# Shaping a minibinder for an RsbRD N-terminal domain

A helix-borne phenylalanine, ringed by binder side chains, is the landmark of this site. The target is an RsbT co-antagonist protein RsbRD N-terminal domain-containing protein from unclassified Desulfobacterales, possibly just one domain of it.

Target sequence: MELDELNQLLRKRKKDLVEKWFHSVIETYPADGSRFFAGSRDPFTNPVGNTFRKELSELFDRLMDAGENDPLQIGTCLDPMIRIRAVQNFLPSQAIGFMFDFKKILRQDLGDTLQSPGFQDAFVKLEERIDAFGLIAFNNYMQCREKIYQLKTDDIRERTFRAFQRAGLVHEITQDKTEPENYH

Starting 69-residue minibinder: MRYLSLPTITRSQARRLLRRARRFGLVPPDSEPDEDDDEFEFFTFRIGGIEFVVDENEDGEYDLEFEVD

Here is the predicted structure of the unmutated complex.
């Protein structure tokens, strides 16, 4: 079986597969988060859940595209989900593990279809594409974490400088070309 | 600290979000708007480890941002 034939079979099941994938992401949250993020398809009363559904649907289409996958385009597709998950207190594996969880979802859905040697070979190639997307997701996650750490560092420096100013430990420098080193 | 900004929403859409967050019991009493649902400037709620800040901007629309601890 060719990879194109496997992808066409999976496209016919897109709605069910993306829904299962969405719920695998939702299951990483406590029950209150799960109910809120899964409970409405309205993008305005459920912006996080809508973002997850929208981006997973697009990721599915990108995975099934037999053609070119520009890493920048994949990164753009992943970015909204990864940014949301990066602000949460997840381990990296928890934040991006949904990419690799999809392999299990696909294998369970295909079941006996994978007994055909042609489909087995095609599925290995699909798994390699999923792994490539997972590495892109990891890069995006690390960039998000770096930015968050920079924001925290800047905030601590500003608070520390203001505390020193209130305690009289820093003189105000006006009309002087020397600037306070504690500002970022 | 605010990290992620989503597309802005209208006052009507922000009111619907506030009502939903209230139905789920997610708006802390000390961050409830001082005004009724129709006359708020901002509100916050927390769910799934994310603190949301919904804040009126200069154009009369509402920014949706996440607060970073």
């Amino acid at each position: 079986m060719e990879l194109d034939e496997l992808n066409q079979l999976l496209r016919k099941r897109k709605k069910d597969l993306v829904e299962k994938w969405f719920h695998s992401v939702i299951e990483t949250y406590p029950a209150d988060g799960s109910r809120f993020f899964a409970g409405s398809r309205d993008p305005f009363t459920n912006p996080v859940g809508n973002t997850f559904r929208k981006e997973l649907s697009e990721l599915f289409d990108r995975l099934m595209d037999a053609g070119e996958n520009d890493p920048l385009q994949i990164g753009t597709c992943l970015d909204p989900m990864i940014r949301i998950r990066a602000v949460q207190n997840f381990l990296p594996s928890q934040a991006i593990g949904f990419m690799f969880d999809f392999k299990k979802i696909l294998r369970q859905d295909l079941g006996d279809t994978l007994q055909s040697p042609g489909f087995q070979d095609a599925f290995v190639k699909l798994e390699e594409r999923i792994d490539a997307f997972g590495l892109i997701a990891f890069n995006n996650y690390m960039q998000c974490r770096e930015k968050i750490y920079q924001l925290k560092t800047d905030d601590i420096r500003e608070r520390t400088f203001r505390a020193f100013q209130r305690a009289g430990l820093v003189h105000e420098i006006t009309q002087d070309k020397t600037e306070p080193e504690n500002y970022h | 600290m605010r990290y992620l900004s989503l597309p802005t929403i209208t006052r009507s859409q922000a009111r619907r979000l506030l009502r939903r967050a209230r139905r789920f019991g997610l708006v802390p009493p000390d961050s409830e708007p001082d005004e009724d649902d129709d006359e708020f400037e901002f509100f916050t709620f927390r769910i799934g480890g994310i603190e949301f800040v919904v804040d009126e901007n200069e154009d009369g629309e509402y920014d949706l941002e996440f607060e970073v601890d």

Every structure and binding effect described here is a computational prediction, not a measurement. Edits always refer to the binder, and each variant is compared with the incumbent, the best design so far.

## 1. R16Q+R20Y

On the binder's helix, R16 forms a salt bridge with target D42, while R20 rests against target F36, the landmark, and T45, hydrogen-bonding to their backbones. Does R16Q+R20Y render the binder less effective?

Yes, far less effective, by prediction. No reliable pose emerges. Losing both positive charges and arginine's reach as a hydrogen-bond donor is a plausible cause.

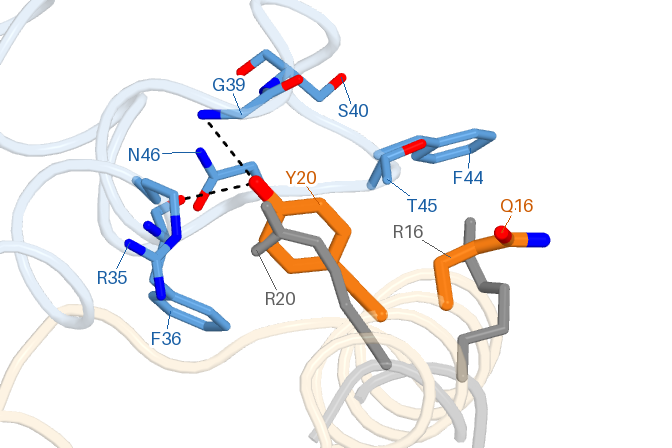
R16Q+R20Y near target F36, F44 and T45, with old side chains gray, new ones orange and target residues blue. Here and below, any dashes link polar atoms that lie close in one sampled model; a bond that most other predictions lack is treated as absent in the text.

## 2. F24L+L64R

The binder's helical F24 lies against target R35 and F36, and L64, on strand 4, meets target P47. Does this variant still hold on as well?

No, it is predicted to hold less well, and its pose is uncertain. Either the missing ring or a charge beside the nonpolar proline could be responsible.

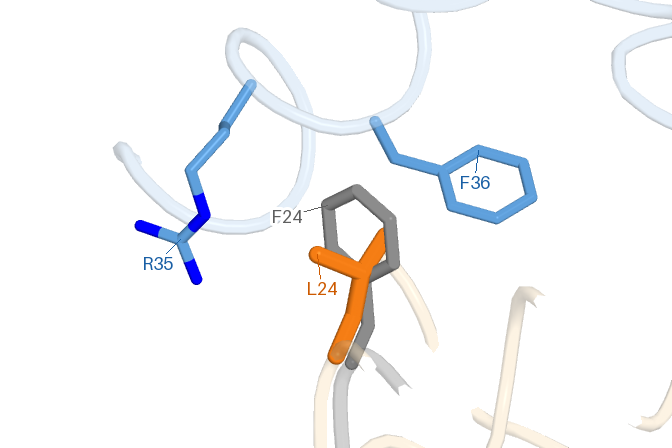
F24L beside target R35 and F36.

## 3. R16E

This edit alone reverses the charge paired with target D42. Will it let the binder engage more strongly?

No, much less strongly in the model, with no dependable pose. Glutamate probably repels the aspartate that arginine attracts.

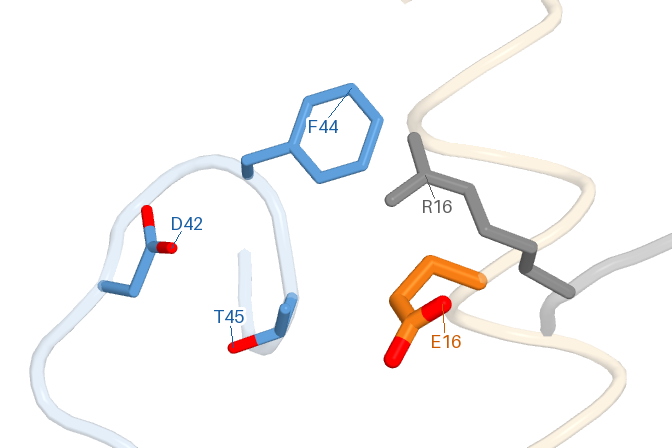
R16E with target D42, F44 and T45.

## 4. L17Y+I50L

Binder L17 touches target T45 from the helix, and I50 touches target Q88 from strand 3. Does L17Y+I50L make the binder less effective?

Yes, predicted binding weakens, and the binder's placement is unclear. Tyrosine may crowd the target's loop, or leucine may suit the strand less than β-branched isoleucine.

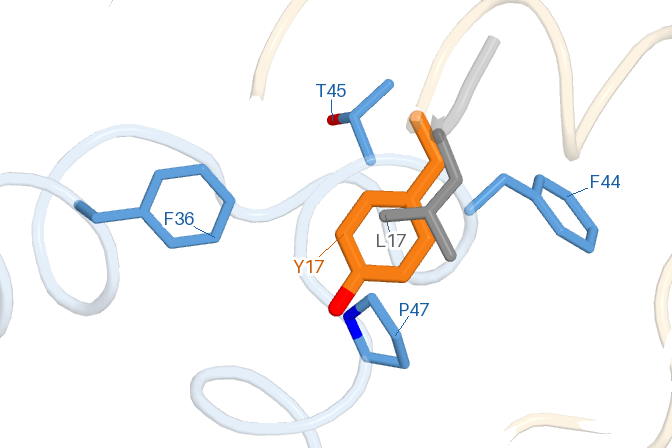
L17Y near target F36, F44, T45 and P47.

## 5. L17M+F24A

Both edits fall on the helix, where L17 meets target T45 and F24 covers target R35 and F36. Is the hold as good as before?

No, the computed hold is poorer, without a trustworthy pose. Alanine removes most of a packing surface, though flexible methionine may share the blame.

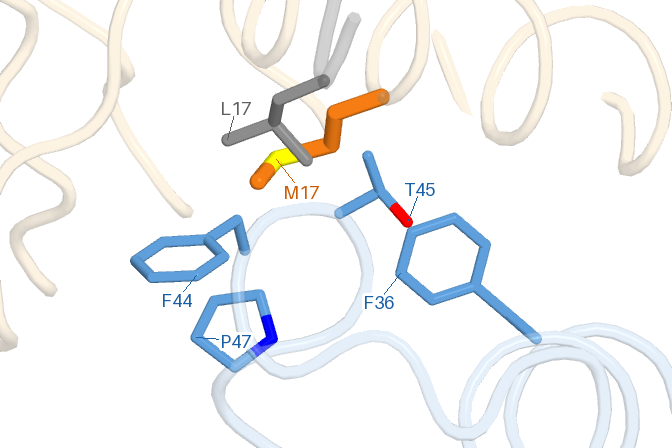
L17M near target F36, T45 and P47.

## 6. R16K+R20N

Lysine preserves the charge facing target D42, while asparagine shortens the side chain that bonds to the backbone of target F36 and T45. Will the binder engage more strongly?

No, far less strongly, as modelled, and no convincing pose is found. Asparagine may fall short of the backbone, and lysine may replace arginine imperfectly.

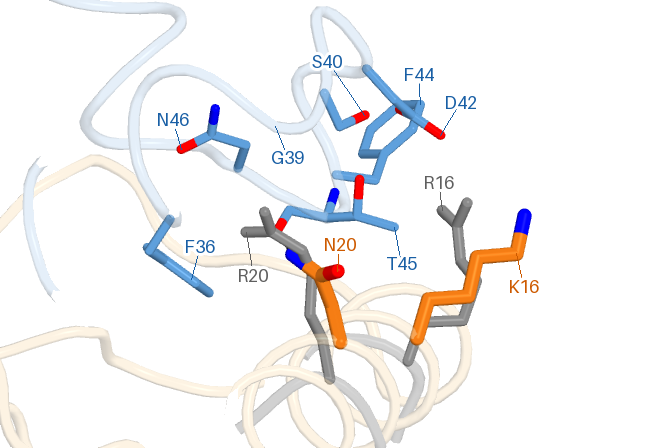
R16K+R20N with target F36, D42 and T45.

## 7. M1Q+R20M

Binder M1, on strand 1, lies against target L151, K152 and D155. R20 again starts out bonded to target F36 and T45. Does M1Q+R20M render the binder less effective?

Yes, the predicted loss is large, and the pose is unresolved. Methionine's side chain cannot donate hydrogen bonds. Each R20 replacement fares very poorly, which suggests those bonds matter, but each comes with a second edit.

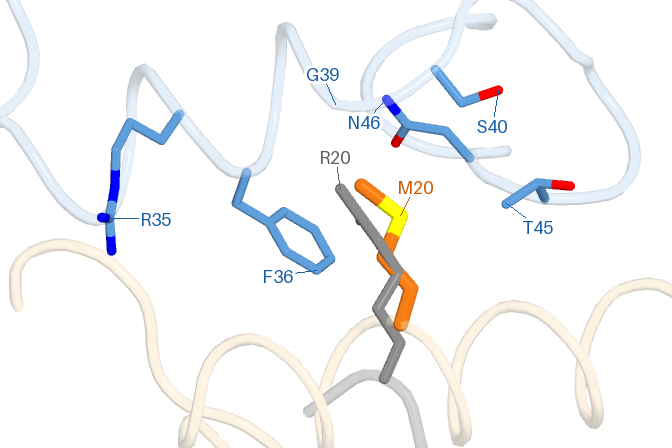
R20M near target R35, F36 and T45.

## 8. L4F+L26F

Binder L4, on strand 1, contacts target R83 and I84, and loop residue L26 contacts target F36. Does this variant hold on as well?

Yes, and even better, by prediction, so it becomes the incumbent. F4 adds target P80 to its partners, and F26 adds target D32. Binder I50 gains target Y29, while binder F45 loses target F36 and binder I47 loses target D32. The broader rings probably cover more surface, though their contributions cannot be separated.

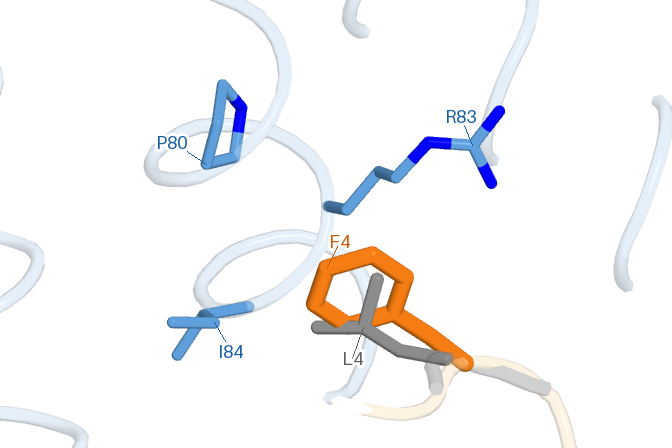
L4F against target P80, R83 and I84.

## 9. Y62F

Binder Y62, on strand 4, has no lasting contact with the target. Will removing its hydroxyl let the binder engage more strongly?

Yes, more strongly in the model, and Y62F is carried forward. F62 makes no steady contact either, so the interface does not explain the gain. Better packing within the binder is one possibility.

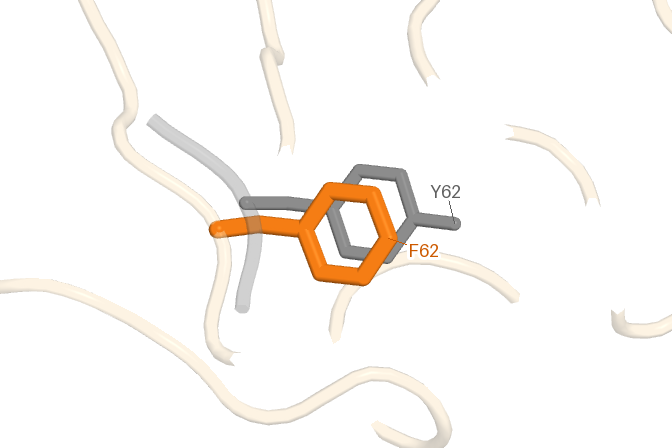
Y62F, with no target residue close enough to draw.

## 10. L6F+L64N

Binder L6, in a loop, and L64, on strand 4, both rest on target P47. Does L6F+L64N make the binder less effective?

Yes, it is expected to bind less well. F6 keeps P47 and reaches target V48 and I84, but N64 only grazes P47. Binder I50 trades target Y29 for V87, binder M1 loses target D155, and binder G48 loses its backbone hydrogen bond to target Q88. A short polar side chain may be a poor partner for proline.

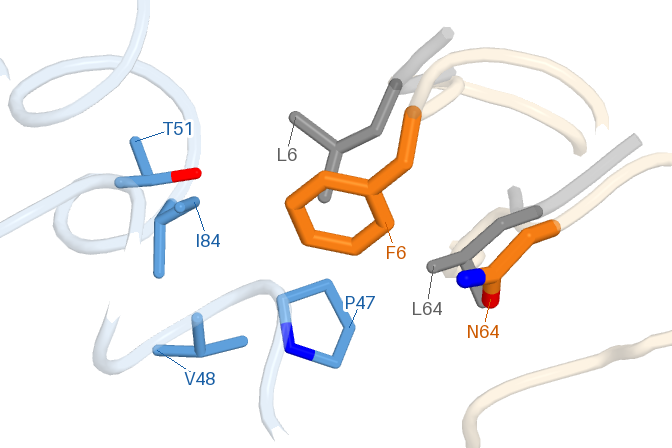
L6F+L64N around target P47, V48 and I84.

## 11. A21G

The binder's helical A21 just brushes target F36. Does the A21G variant hold on as well?

Yes, about as well, by prediction, and the incumbent stays. G21 is similarly marginal. Binder L17 gains target P47 and binder F45 regains target F36, while binder F52 loses target V48. The methyl group apparently contributes little.

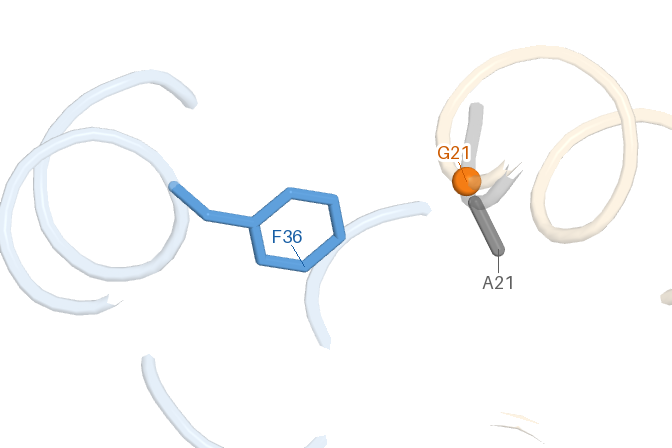
A21G beside target F36.

## 12. R16E

In the current incumbent, R16 still pairs with target D42. Will R16E allow stronger engagement in this background?

No, predicted engagement is again far weaker, with no credible pose. The added phenylalanines do not seem to offset the likely repulsion.

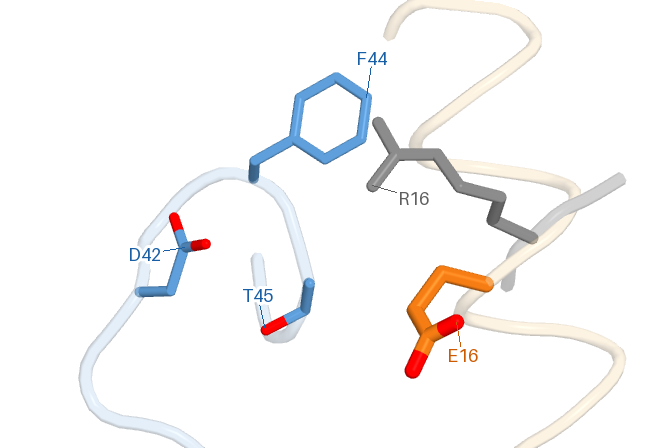
R16E near target D42, F44 and T45.

## 13. L6F+F66V

Binder L6 rests on target P47, and F66, on strand 4, touches target V48 and I84. Does L6F+F66V render the binder less effective?

No, it is modelled as more effective and becomes the incumbent. F6 spans target P47 and I84, V66 meets target V87, and binder I50 loses target Y29. Valine may make room for the new ring. Since L6F also appears in the weaker variant 10, its partner edit evidently matters.

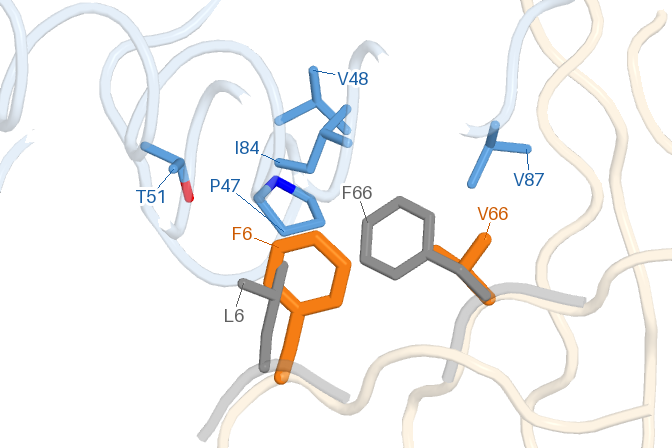
L6F+F66V among target P47, I84 and V87.

## 14. F24M

Here only binder F24, against target R35 and F36, changes. Does the variant hold on as well?

No, its predicted hold is weaker. M24 keeps both partners, so a flat, rigid ring probably fits them better than a flexible chain. That agrees with the leucine and alanine variants.

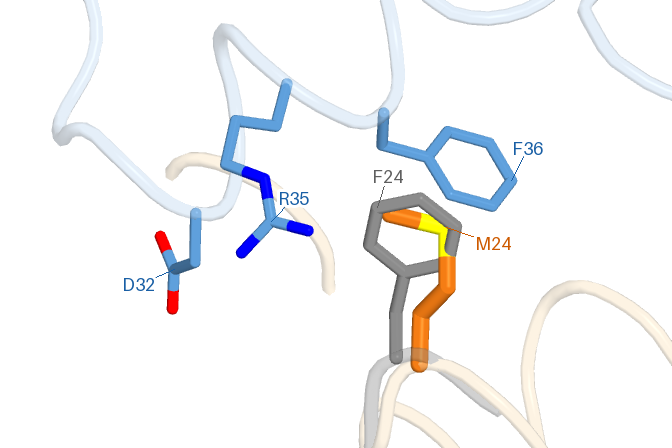
F24M with target D32, R35 and F36.

## 15. F4S+G49A

Binder F4 lies on target R83 and I84, while loop residue G49 skims target V87 and Q88. Will F4S+G49A let the binder engage more strongly?

No, much less strongly, as computed. S4 scarcely reaches R83, A49 has no stable contact, and binder M1 loses target D155. Serine likely leaves a hydrophobic patch uncovered, and alanine may also strain the turn.

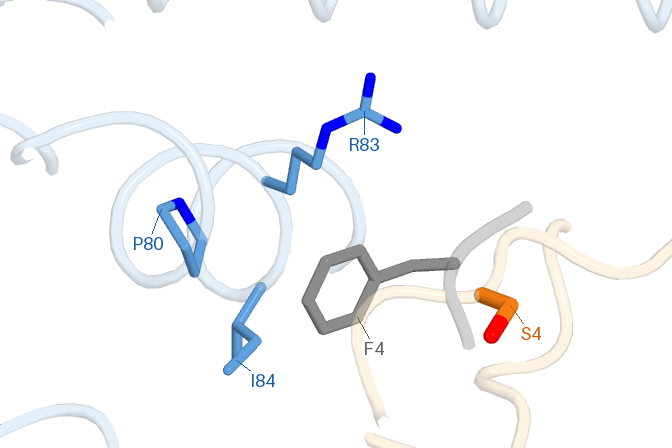
F4S near target P80, R83 and I84.

## What this target wants

The best design is variant 13, carrying L4F+L6F+L26F+Y62F+F66V. It is predicted to bind far better than the start, with a confidently modelled interface.

Final sequence: MRYFSFPTITRSQARRLLRRARRFGFVPPDSEPDEDDDEFEFFTFRIGGIEFVVDENEDGEFDLEVEVD

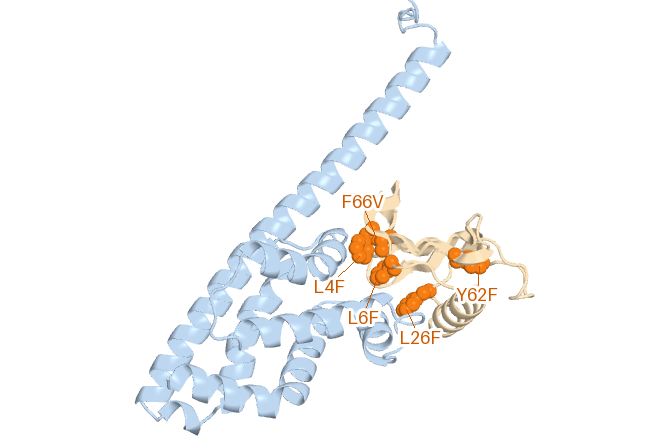
The final complex, with the target pale blue, the binder pale orange and side chains that differ from the start as orange spheres.

The predictions favor broad nonpolar coverage. Around target F36, that means binder rings at 24 and 26, supported by I47. Along target P47, R83, I84 and V87, it means binder F4, F6 and L64, with the smaller V66 accompanying F6. Binder M1 and Y3 extend the interface to target L151, and F62 helps without steady contact.

They also favor keeping binder R20 for its hydrogen bonds to the target backbone, and R16, although its salt bridge to target D42 is not among the final model's steady contacts.

The clearest things to avoid are an acid at binder position 16 and loss of the ring at 24. On the less certain evidence of paired edits, avoid replacing R20 or L17, or putting polar side chains at 4 or 64.